Lessons from substitutions in a minibinder against LexA

Target, the bacterial LexA repressor: MNLKIIIPSYETKLESPYYVTGVEAGFPSPCDDHIEKQLDLNDHLIGNKDSTFFVRVSGDSMINAGIFDNDLLIVDKSLEAKHNSIVIAIINDEFTVKRLKINKDGSMMLMPENEKYQPIILNELEELSIWGVVTSVIRSFI

Starting binder, a helical miniprotein of 88 residues: GGLTKKEKKLLEKKKYEKKASQIFKVLMKQFKEDLSKLDPKDRKKYIKDFAQFLINFYKSDEKKYGYYIDYPLLESVKEMLKVVKESQ

Modelled complex:
Amino acid sequence: MNLKIIIPSYETKLESPYYVTGVEAGFPSPCDDHIEKQLDLNDHLIGNKDSTFFVRVSGDSMINAGIFDNDLLIVDKSLEAKHNSIVIAIINDEFTVKRLKINKDGSMMLMPENEKYQPIILNELEELSIWGVVTSVIRSFI
Amino acid sequence: GGLTKKEKKLLEKKKYEKKASQIFKVLMKQFKEDLSKLDPKDRKKYIKDFAQFLINFYKSDEKKYGYYIDYPLLESVKEMLKVVKESQ
Repeated sequence: MNLKIIIPSYETKLESPYYVTGVEAGFPSPCDDHIEKQLDLNDHLIGNKDSTFFVRVSGDSMINAGIFDNDLLIVDKSLEAKHNSIVIAIINDEFTVKRLKINKDGSMMLMPENEKYQPIILNELEELSIWGVVTSVIRSFI
Repeated sequence: GGLTKKEKKLLEKKKYEKKASQIFKVLMKQFKEDLSKLDPKDRKKYIKDFAQFLINFYKSDEKKYGYYIDYPLLESVKEMLKVVKESQ
């Protein structure tokens, strides 16, 4: 399984409108400000722009967590990984996405979310192999 | 015995430098693979964007750790970005 970091285009900015009142039944008020707002996906999805990067998923080791082949992951390097965080790590010189398990004795494991794969036990030096916490998944159906 | 404050700080710095070397190795592998697949006309922009990504990636480590983690090839990347900008 080989994840790929998405290299952004630093000369492009995209904004799209969004609504603040929701999409439930009934009509929004014409005086609501939901039509006047712009959605910048960077601002909406990214808490720390300087510490955030994007990863394209390749493979199926996380399907039981709802992460599928070709999904886009939003990753924040500034967050401290916790028990049950979904993390990006480097194992054998390759990026991987796994769920972090912190045992009662403080030891750490990288858990796949697919029965076909084996957990990875981290020694104290390998704890530095965690590079960020996955905060969002974006999936395209086209 | 135990480690002094100075020795603990040095050990921590070495751990982060090892981490920085690890990530740089992986990113440069991707850079080479991506560059080899691009049409020549798109390579200049890709080199520029990748270099800027690496610089931003380094700066985010400084914010998190409170000190700048030394990436051995950063100066080469900065020079590549200069050359690309000057040739535009």

The site on LexA included an N-terminal stretch from Lys4 to Tyr10, hydrophobic strand residues such as Phe53, Ile90, Phe95 and Trp131, and polar groups such as Asp50, Ser51, Lys77 and Asp93. The binder lay against it with helices 1 and 2. All structures and outcomes here were predicted computationally, and none was tested by experiment. Each trial was compared with the parent, meaning the best design up to that point. Residues belong to the binder unless identified as the target's.

Trial 1 was Lys19Leu + Asp49Gln. In helix 1, Lys19 had packed against target Trp131 and hydrogen-bonded to the backbone of target Ile130, while Asp49 in helix 2 had touched target Tyr10. The predicted effect was negative. Leu19 moved onto target Leu128 and Ser129, and Gln49 only grazed target Ile7. Leucine has no side-chain hydrogen-bond donor, which may have mattered, but either substitution could have been responsible.

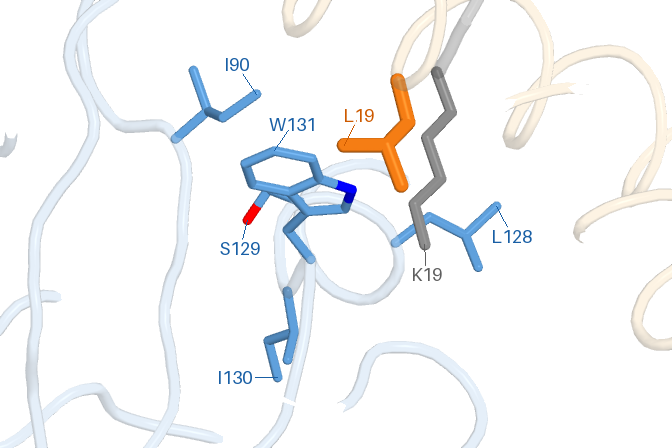
Lys19Leu near target Ile90, Leu128, Ser129, Ile130 and Trp131, with the old side chain in gray, the new one in orange and target residues in blue. Here and below, any dashes link polar atoms that lie close in one sampled model; a bond that most other predictions lack is treated as absent in the text.

Trial 2, Lys19His + Asn56Val, changed the same lysine along with a helix 2 asparagine that had hydrogen-bonded to target Tyr10. The result was a predicted gain, and this design became the parent. His19 hydrogen-bonded to the backbone of target Leu128 and packed against target Leu128, Ser129 and Trp131. Val56 rested on target Tyr10 and Phe53. Histidine offers both a flat ring and a donor, and valine suits aromatic neighbors, so either or both may have helped.

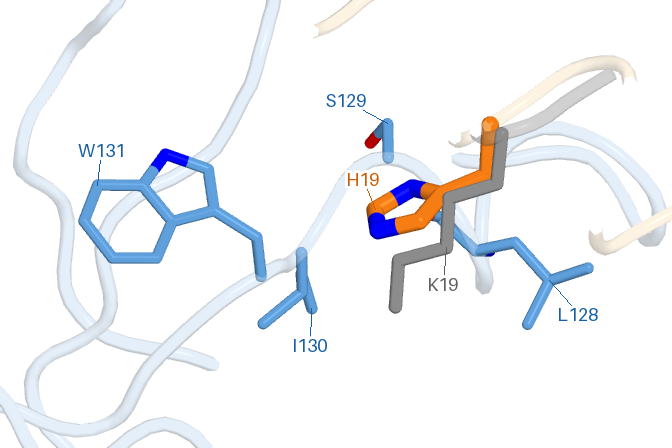
Lys19His beside target Leu128, Ser129, Ile130 and Trp131.

Trial 3 combined Lys25Leu + Phe53Tyr. Lys25 in helix 1 had formed a salt bridge with target Asp93, and Phe53 in helix 2 had nestled among target Ile5, Ile7, Pro8, Tyr10 and Phe53. The pair was predicted to be strongly deleterious. No reliable binding arrangement emerged, so the new contacts were unknown. Burying a hydroxyl among hydrophobic groups could have been costly, although the salt bridge was removed at the same time.

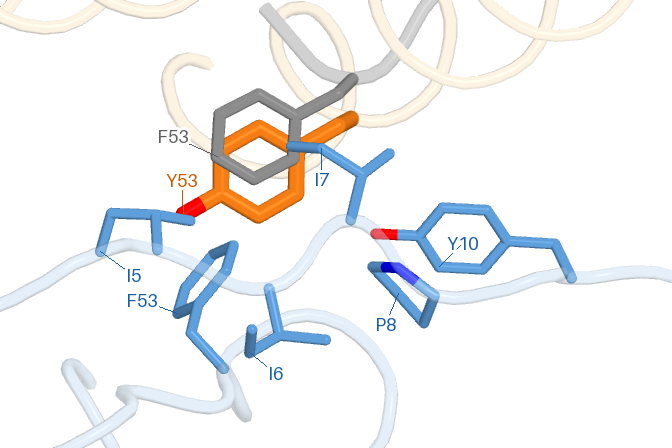
Phe53Tyr with target Ile5, Ile7, Pro8, Tyr10 and Phe53.

Trial 4 introduced Lys48Leu + Phe50His into helix 2, where Lys48 had made no consistent target contact and Phe50 had leaned on target Ile7. The design underperformed badly in silico. Leu48 likewise stayed clear of LexA, and His50 still touched target Ile7. A more polar ring was probably a poorer partner for isoleucine, but the change at 48 could also have contributed.

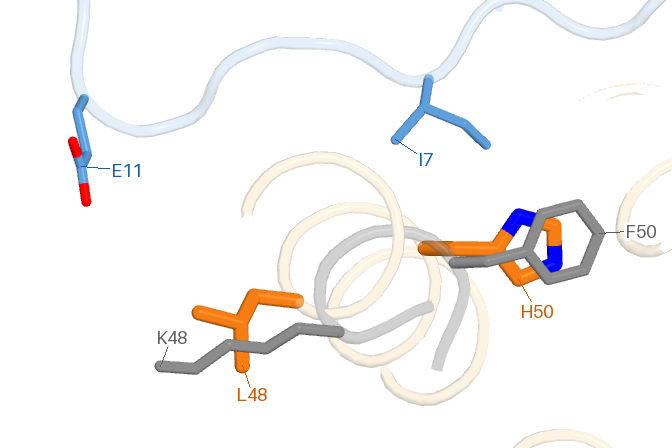
Phe50His + Lys48Leu with target Ile7 and Glu11.

In trial 5, Ser60Gly removed a small helix 2 side chain that had sat against target Ser51 and Phe53. A large predicted loss followed. Gly60 barely reached target Asp50, and nearby Phe57 lost contact with target Ile5. Glycine may have left a gap while also making the helix less stable.

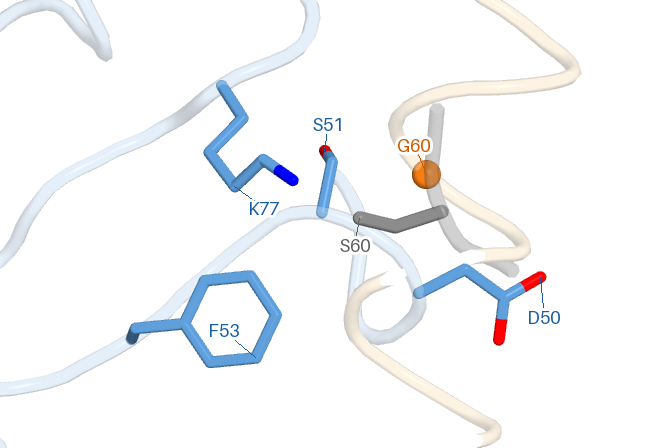
Ser60Gly near target Asp50, Ser51, Phe53 and Lys77.

Trial 6, Asp34Glu, lengthened the helix 1 residue that had formed a salt bridge with target Lys4. It was predicted to be neutral, and the parent was kept. Glu34 made the same bridge, presumably because the flexible lysine could accommodate either reach.

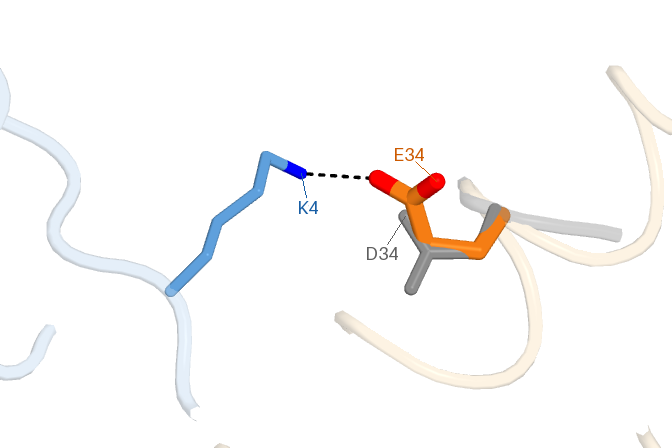
Asp34Glu beside target Lys4.

Trial 7 was Phe53Asp, replacing only the ring that lay among target Ile5, Ile7, Pro8, Tyr10 and Phe53. The predicted effect was strongly negative, and the binder could not be placed with confidence. Aspartate would leave much of that space empty and bring a charge into nonpolar surroundings. Together with trial 3, this suggested a need for a bulky, fully hydrophobic side chain.

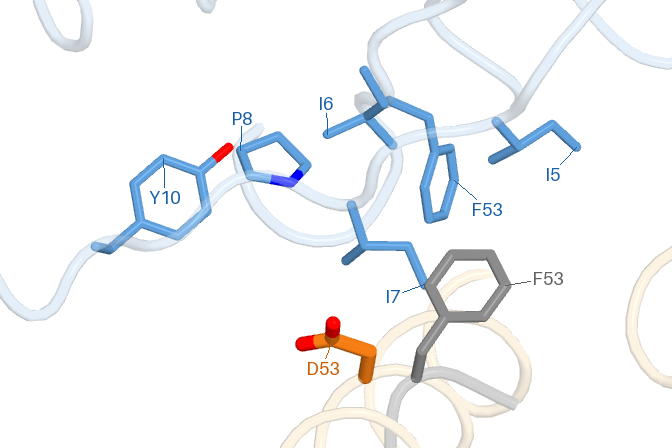
Phe53Asp with target Ile5, Ile7, Pro8, Tyr10 and Phe53.

Trial 8, Val26Ala, shortened a helix 1 residue that had packed against target Asp93, Glu94 and Phe95. This variant underperformed in silico. Ala26 reached only target Phe95, and the neighboring bridge from Lys25 to target Asp93 disappeared. Valine's branches probably filled space that a single methyl group could not.

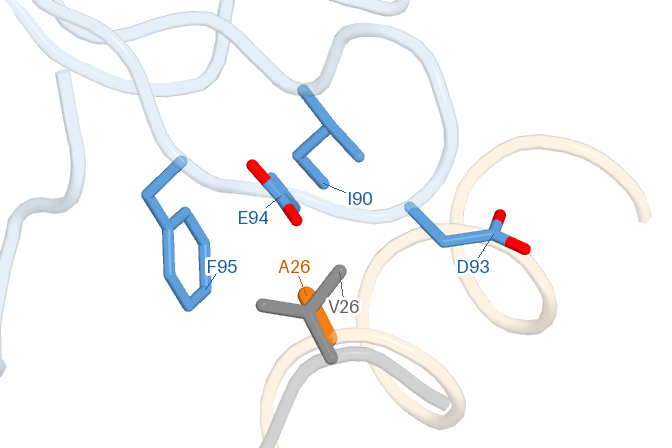
Val26Ala near target Ile90, Asp93, Glu94 and Phe95.

Trial 9, Asp49Ala + Asp61Ser, removed two acids from helix 2. Asp49 had touched target Tyr10, and Asp61 had formed a salt bridge with target Lys77. The predicted loss was large, with no trustworthy model of the complex. Giving up contacts at both ends of the helix may have loosened it from the target, but the two effects could not be separated.

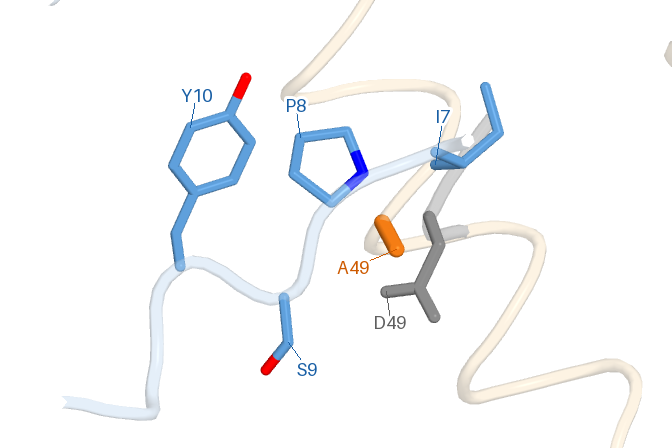
Asp49Ala near target Ile7, Pro8, Ser9 and Tyr10.

In trial 10, Gln22Leu replaced a polar helix 1 residue that had rested on target Ile90. The substitution was predicted to be beneficial and was carried forward. Leu22 packed against target Leu125 and Ser129, while Lys18 gained contacts with target Leu125 and Leu128. A nonpolar side chain likely suited these leucines and helped the helix settle against them.

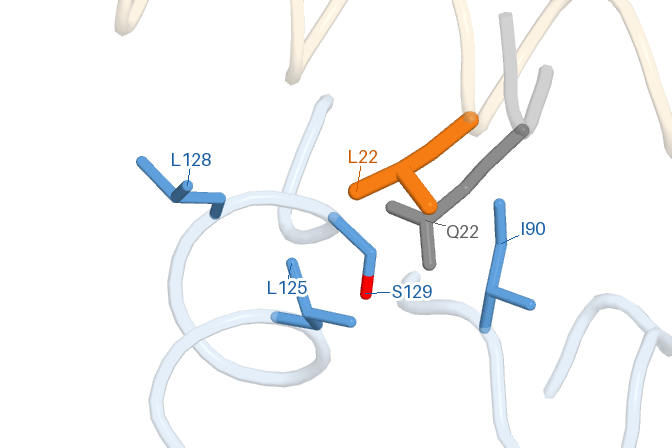
Gln22Leu among target Ile90, Leu125, Leu128 and Ser129.

Trial 11, Lys25Ser, removed the lysine paired with target Asp93. The predicted effect was negligible, so the parent stayed. Ser25 made no lasting target contact. The salt bridge thus appeared dispensable, as solvent-exposed ones often are, which pointed toward the tyrosine as the likelier problem in trial 3 without proving it.

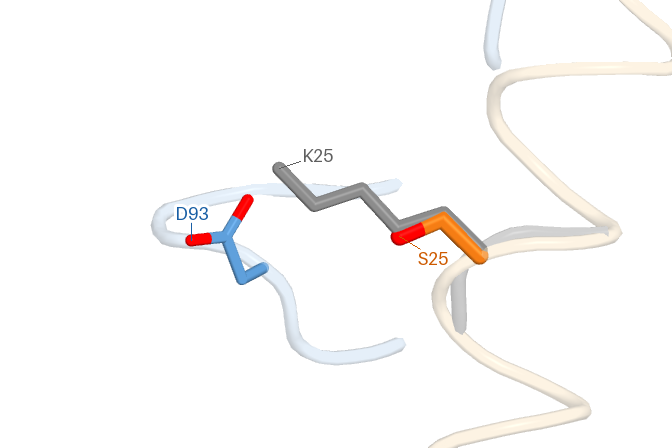
Lys25Ser beside target Asp93.

Trial 12, Ser60Asp, put an acid in place of the serine lying against target Ser51 and Phe53. It was predicted to be highly deleterious. Asp60 touched target Asp50, Ser51 and Lys77 but no longer the target's Phe53. No salt bridge formed with the lysine, and the larger, charged group may have been both crowded and repelled by target Asp50.

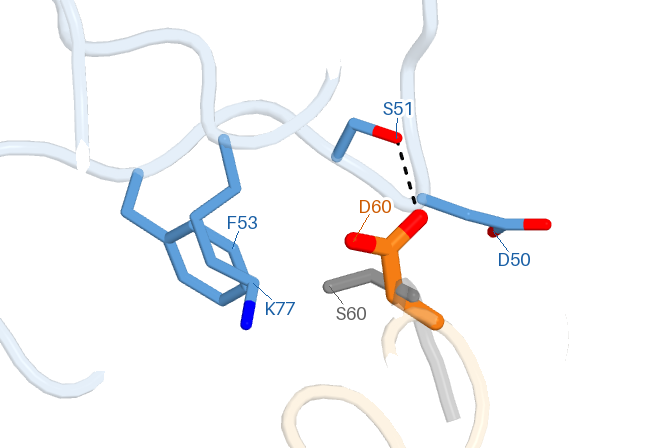
Ser60Asp among target Asp50, Ser51, Phe53 and Lys77.

Trial 13 was His19Gln. The histidine had packed against target Trp131 and hydrogen-bonded to the backbone of target Leu128. The outcome was a predicted loss. Gln19 hydrogen-bonded to the backbones of target Leu128 and Ile130 but left the tryptophan, as Leu19 had. Polar contacts apparently could not make up for that packing.

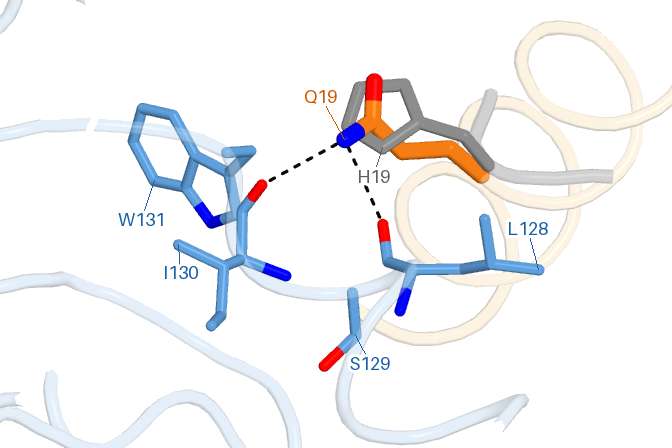
His19Gln beside target Leu128, Ser129, Ile130 and Trp131.

Trial 14, Lys64Val, changed a helix 2 residue that had touched target Ser78 and hydrogen-bonded to the backbone of target Leu79. The variant underperformed by a wide margin in silico. Val64 packed against target Lys77 and Ser78, without the hydrogen bond. A short, branched side chain that is less favorable in helices may have fitted this polar edge poorly.

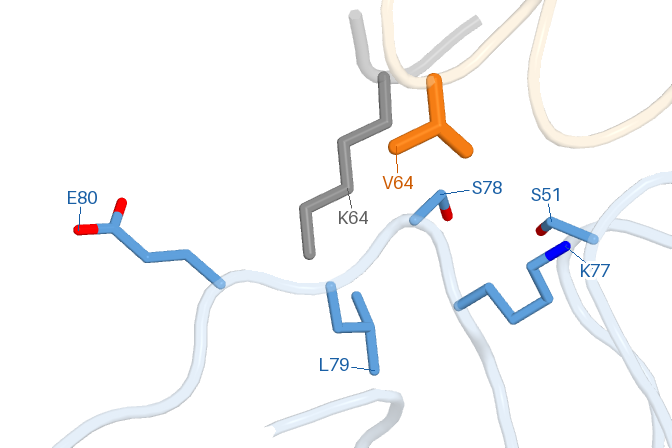
Lys64Val near target Ser51, Lys77, Ser78, Leu79 and Glu80.

In trial 15, Asp34Asn neutralized the partner of target Lys4. The prediction was essentially unchanged, and the parent was retained. Asn34 had no persistent contact, but Glu33 took over the salt bridge, which may explain the tolerance.

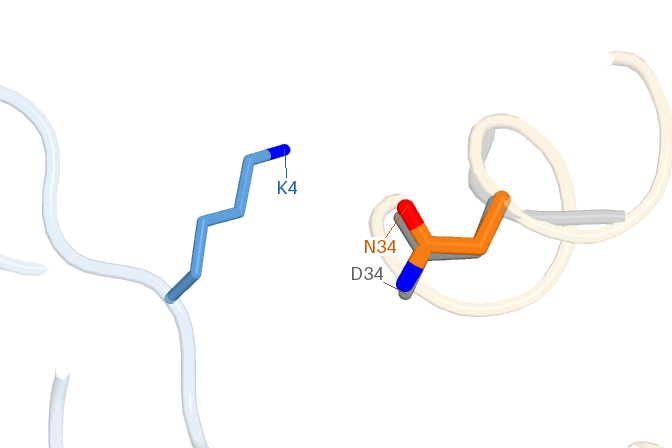
Asp34Asn beside target Lys4.

Trial 16, Leu74Lys, altered a helix 3 residue with no steady contact to LexA. The predicted effect was positive, and this became the new parent. Lys74 also stayed away from the target. Ser60 gained packing against target Lys77, while Lys63 lost its bridge to target Asp50 and Lys64 lost its contacts with target Ser78 and Leu79. These shifts did not explain the gain, which may have arisen within the binder itself. They also cast doubt on the lost hydrogen bond as the cause in trial 14.

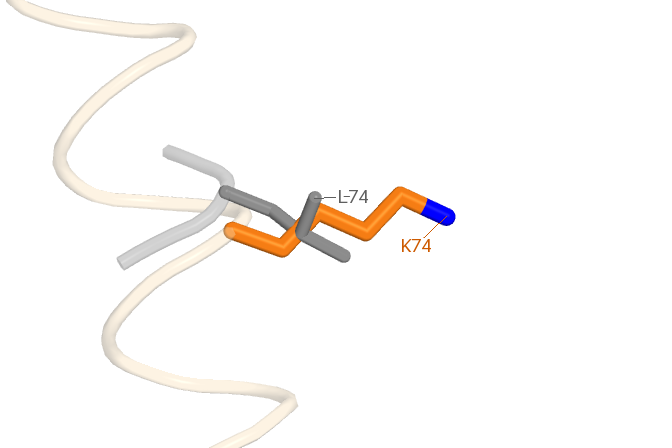
Leu74Lys, with no target residue close enough to be drawn.

Trial 17, Lys48Asn, changed a helix 2 residue that had not regularly touched the target. The predicted loss was large. Asn48 made no regular contact either, though Ile23 parted from target Phe95 and Phe57 from target Ile5. The contacts offered no direct explanation. Since Leu48 had also appeared in an unfavorable design, lysine may have supported the helix or contributed useful charge.

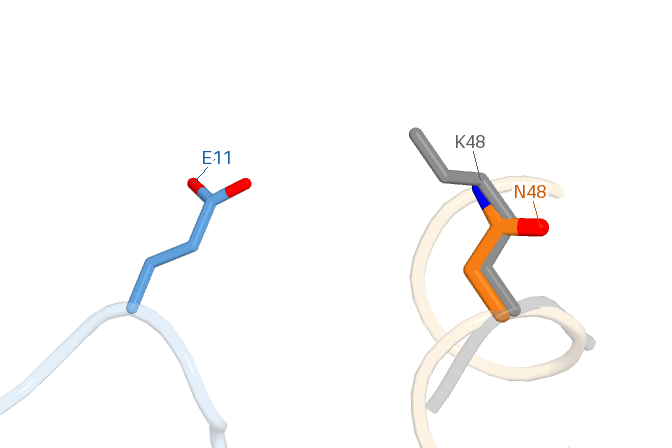
Lys48Asn with target Glu11.

Trial 18, Ser60Thr, added a methyl group to a serine that now packed against target Ser51, Phe53 and Lys77 and hydrogen-bonded to that lysine. This was predicted to be strongly deleterious. Thr60 hydrogen-bonded instead to the backbone of target Asp50 and still touched target Ser51 and Lys77. Like glycine and aspartate, it lost contact with target Phe53, suggesting a tight space that serine fitted particularly well.

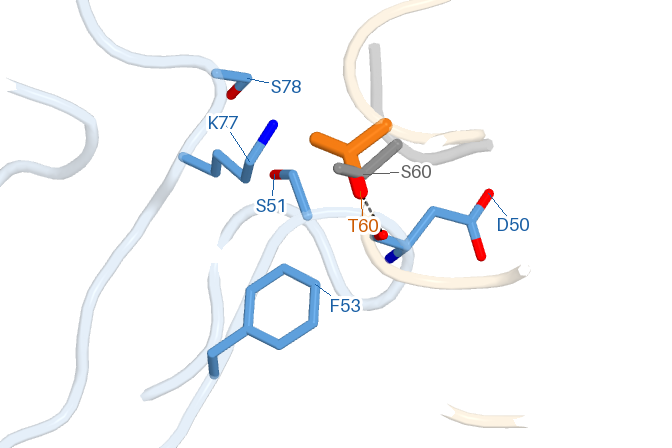
Ser60Thr among target Asp50, Ser51, Phe53, Lys77 and Ser78.

Trial 19, Gln52Lys, charged a helix 2 position that had packed against target Tyr10. The design fell far short of the parent in silico. Lys52 still touched the tyrosine, while Phe57 lost contact with target Ile5. The added charge may have shifted the helix, but the contacts left the size of the loss unexplained.

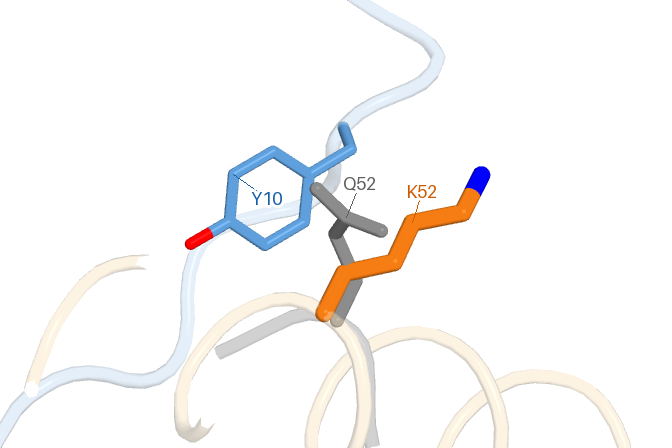
Gln52Lys beside target Tyr10.

The best design overall came from trial 16 and carried Lys19His + Gln22Leu + Asn56Val + Leu74Lys. It far outperformed the starting binder in silico, and its interface was predicted with confidence.

Final binder: GGLTKKEKKLLEKKKYEKHASLIFKVLMKQFKEDLSKLDPKDRKKYIKDFAQFLIVFYKSDEKKYGYYIDYPLKESVKEMLKVVKESQ

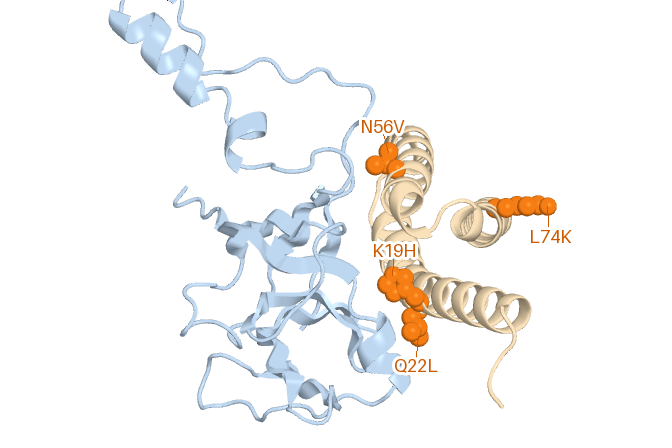
The final complex, with the target in pale blue, the binder in pale orange and side chains that differ from the start as orange spheres.

For this target, the predictions favored a hydrophobic center on both helices. On helix 2, that meant Phe53 against target Ile5, Ile7, Tyr10 and Phe53, flanked by Phe50, Val56 and Phe57. On helix 1, it meant Leu22 toward the target's leucines and valine rather than alanine at 26, with Ile23 and Leu27 also covering target Phe95. Position 19 did best with histidine, which combined a backbone hydrogen bond with packing on target Trp131.

Around that center, the predictions favored serine at 60, neutral glutamine at 52 and lysine at 48, 64 and 74, although the reasons were not always visible in the contacts. Asp49 and Asp61 seemed worth keeping, though neither was changed alone. The salt-bridging residues at 25 and 34 were more freely replaceable. The changes to avoid were polarity in the hydrophobic center, smaller side chains where packing was close, and any of the tested departures from serine at 60.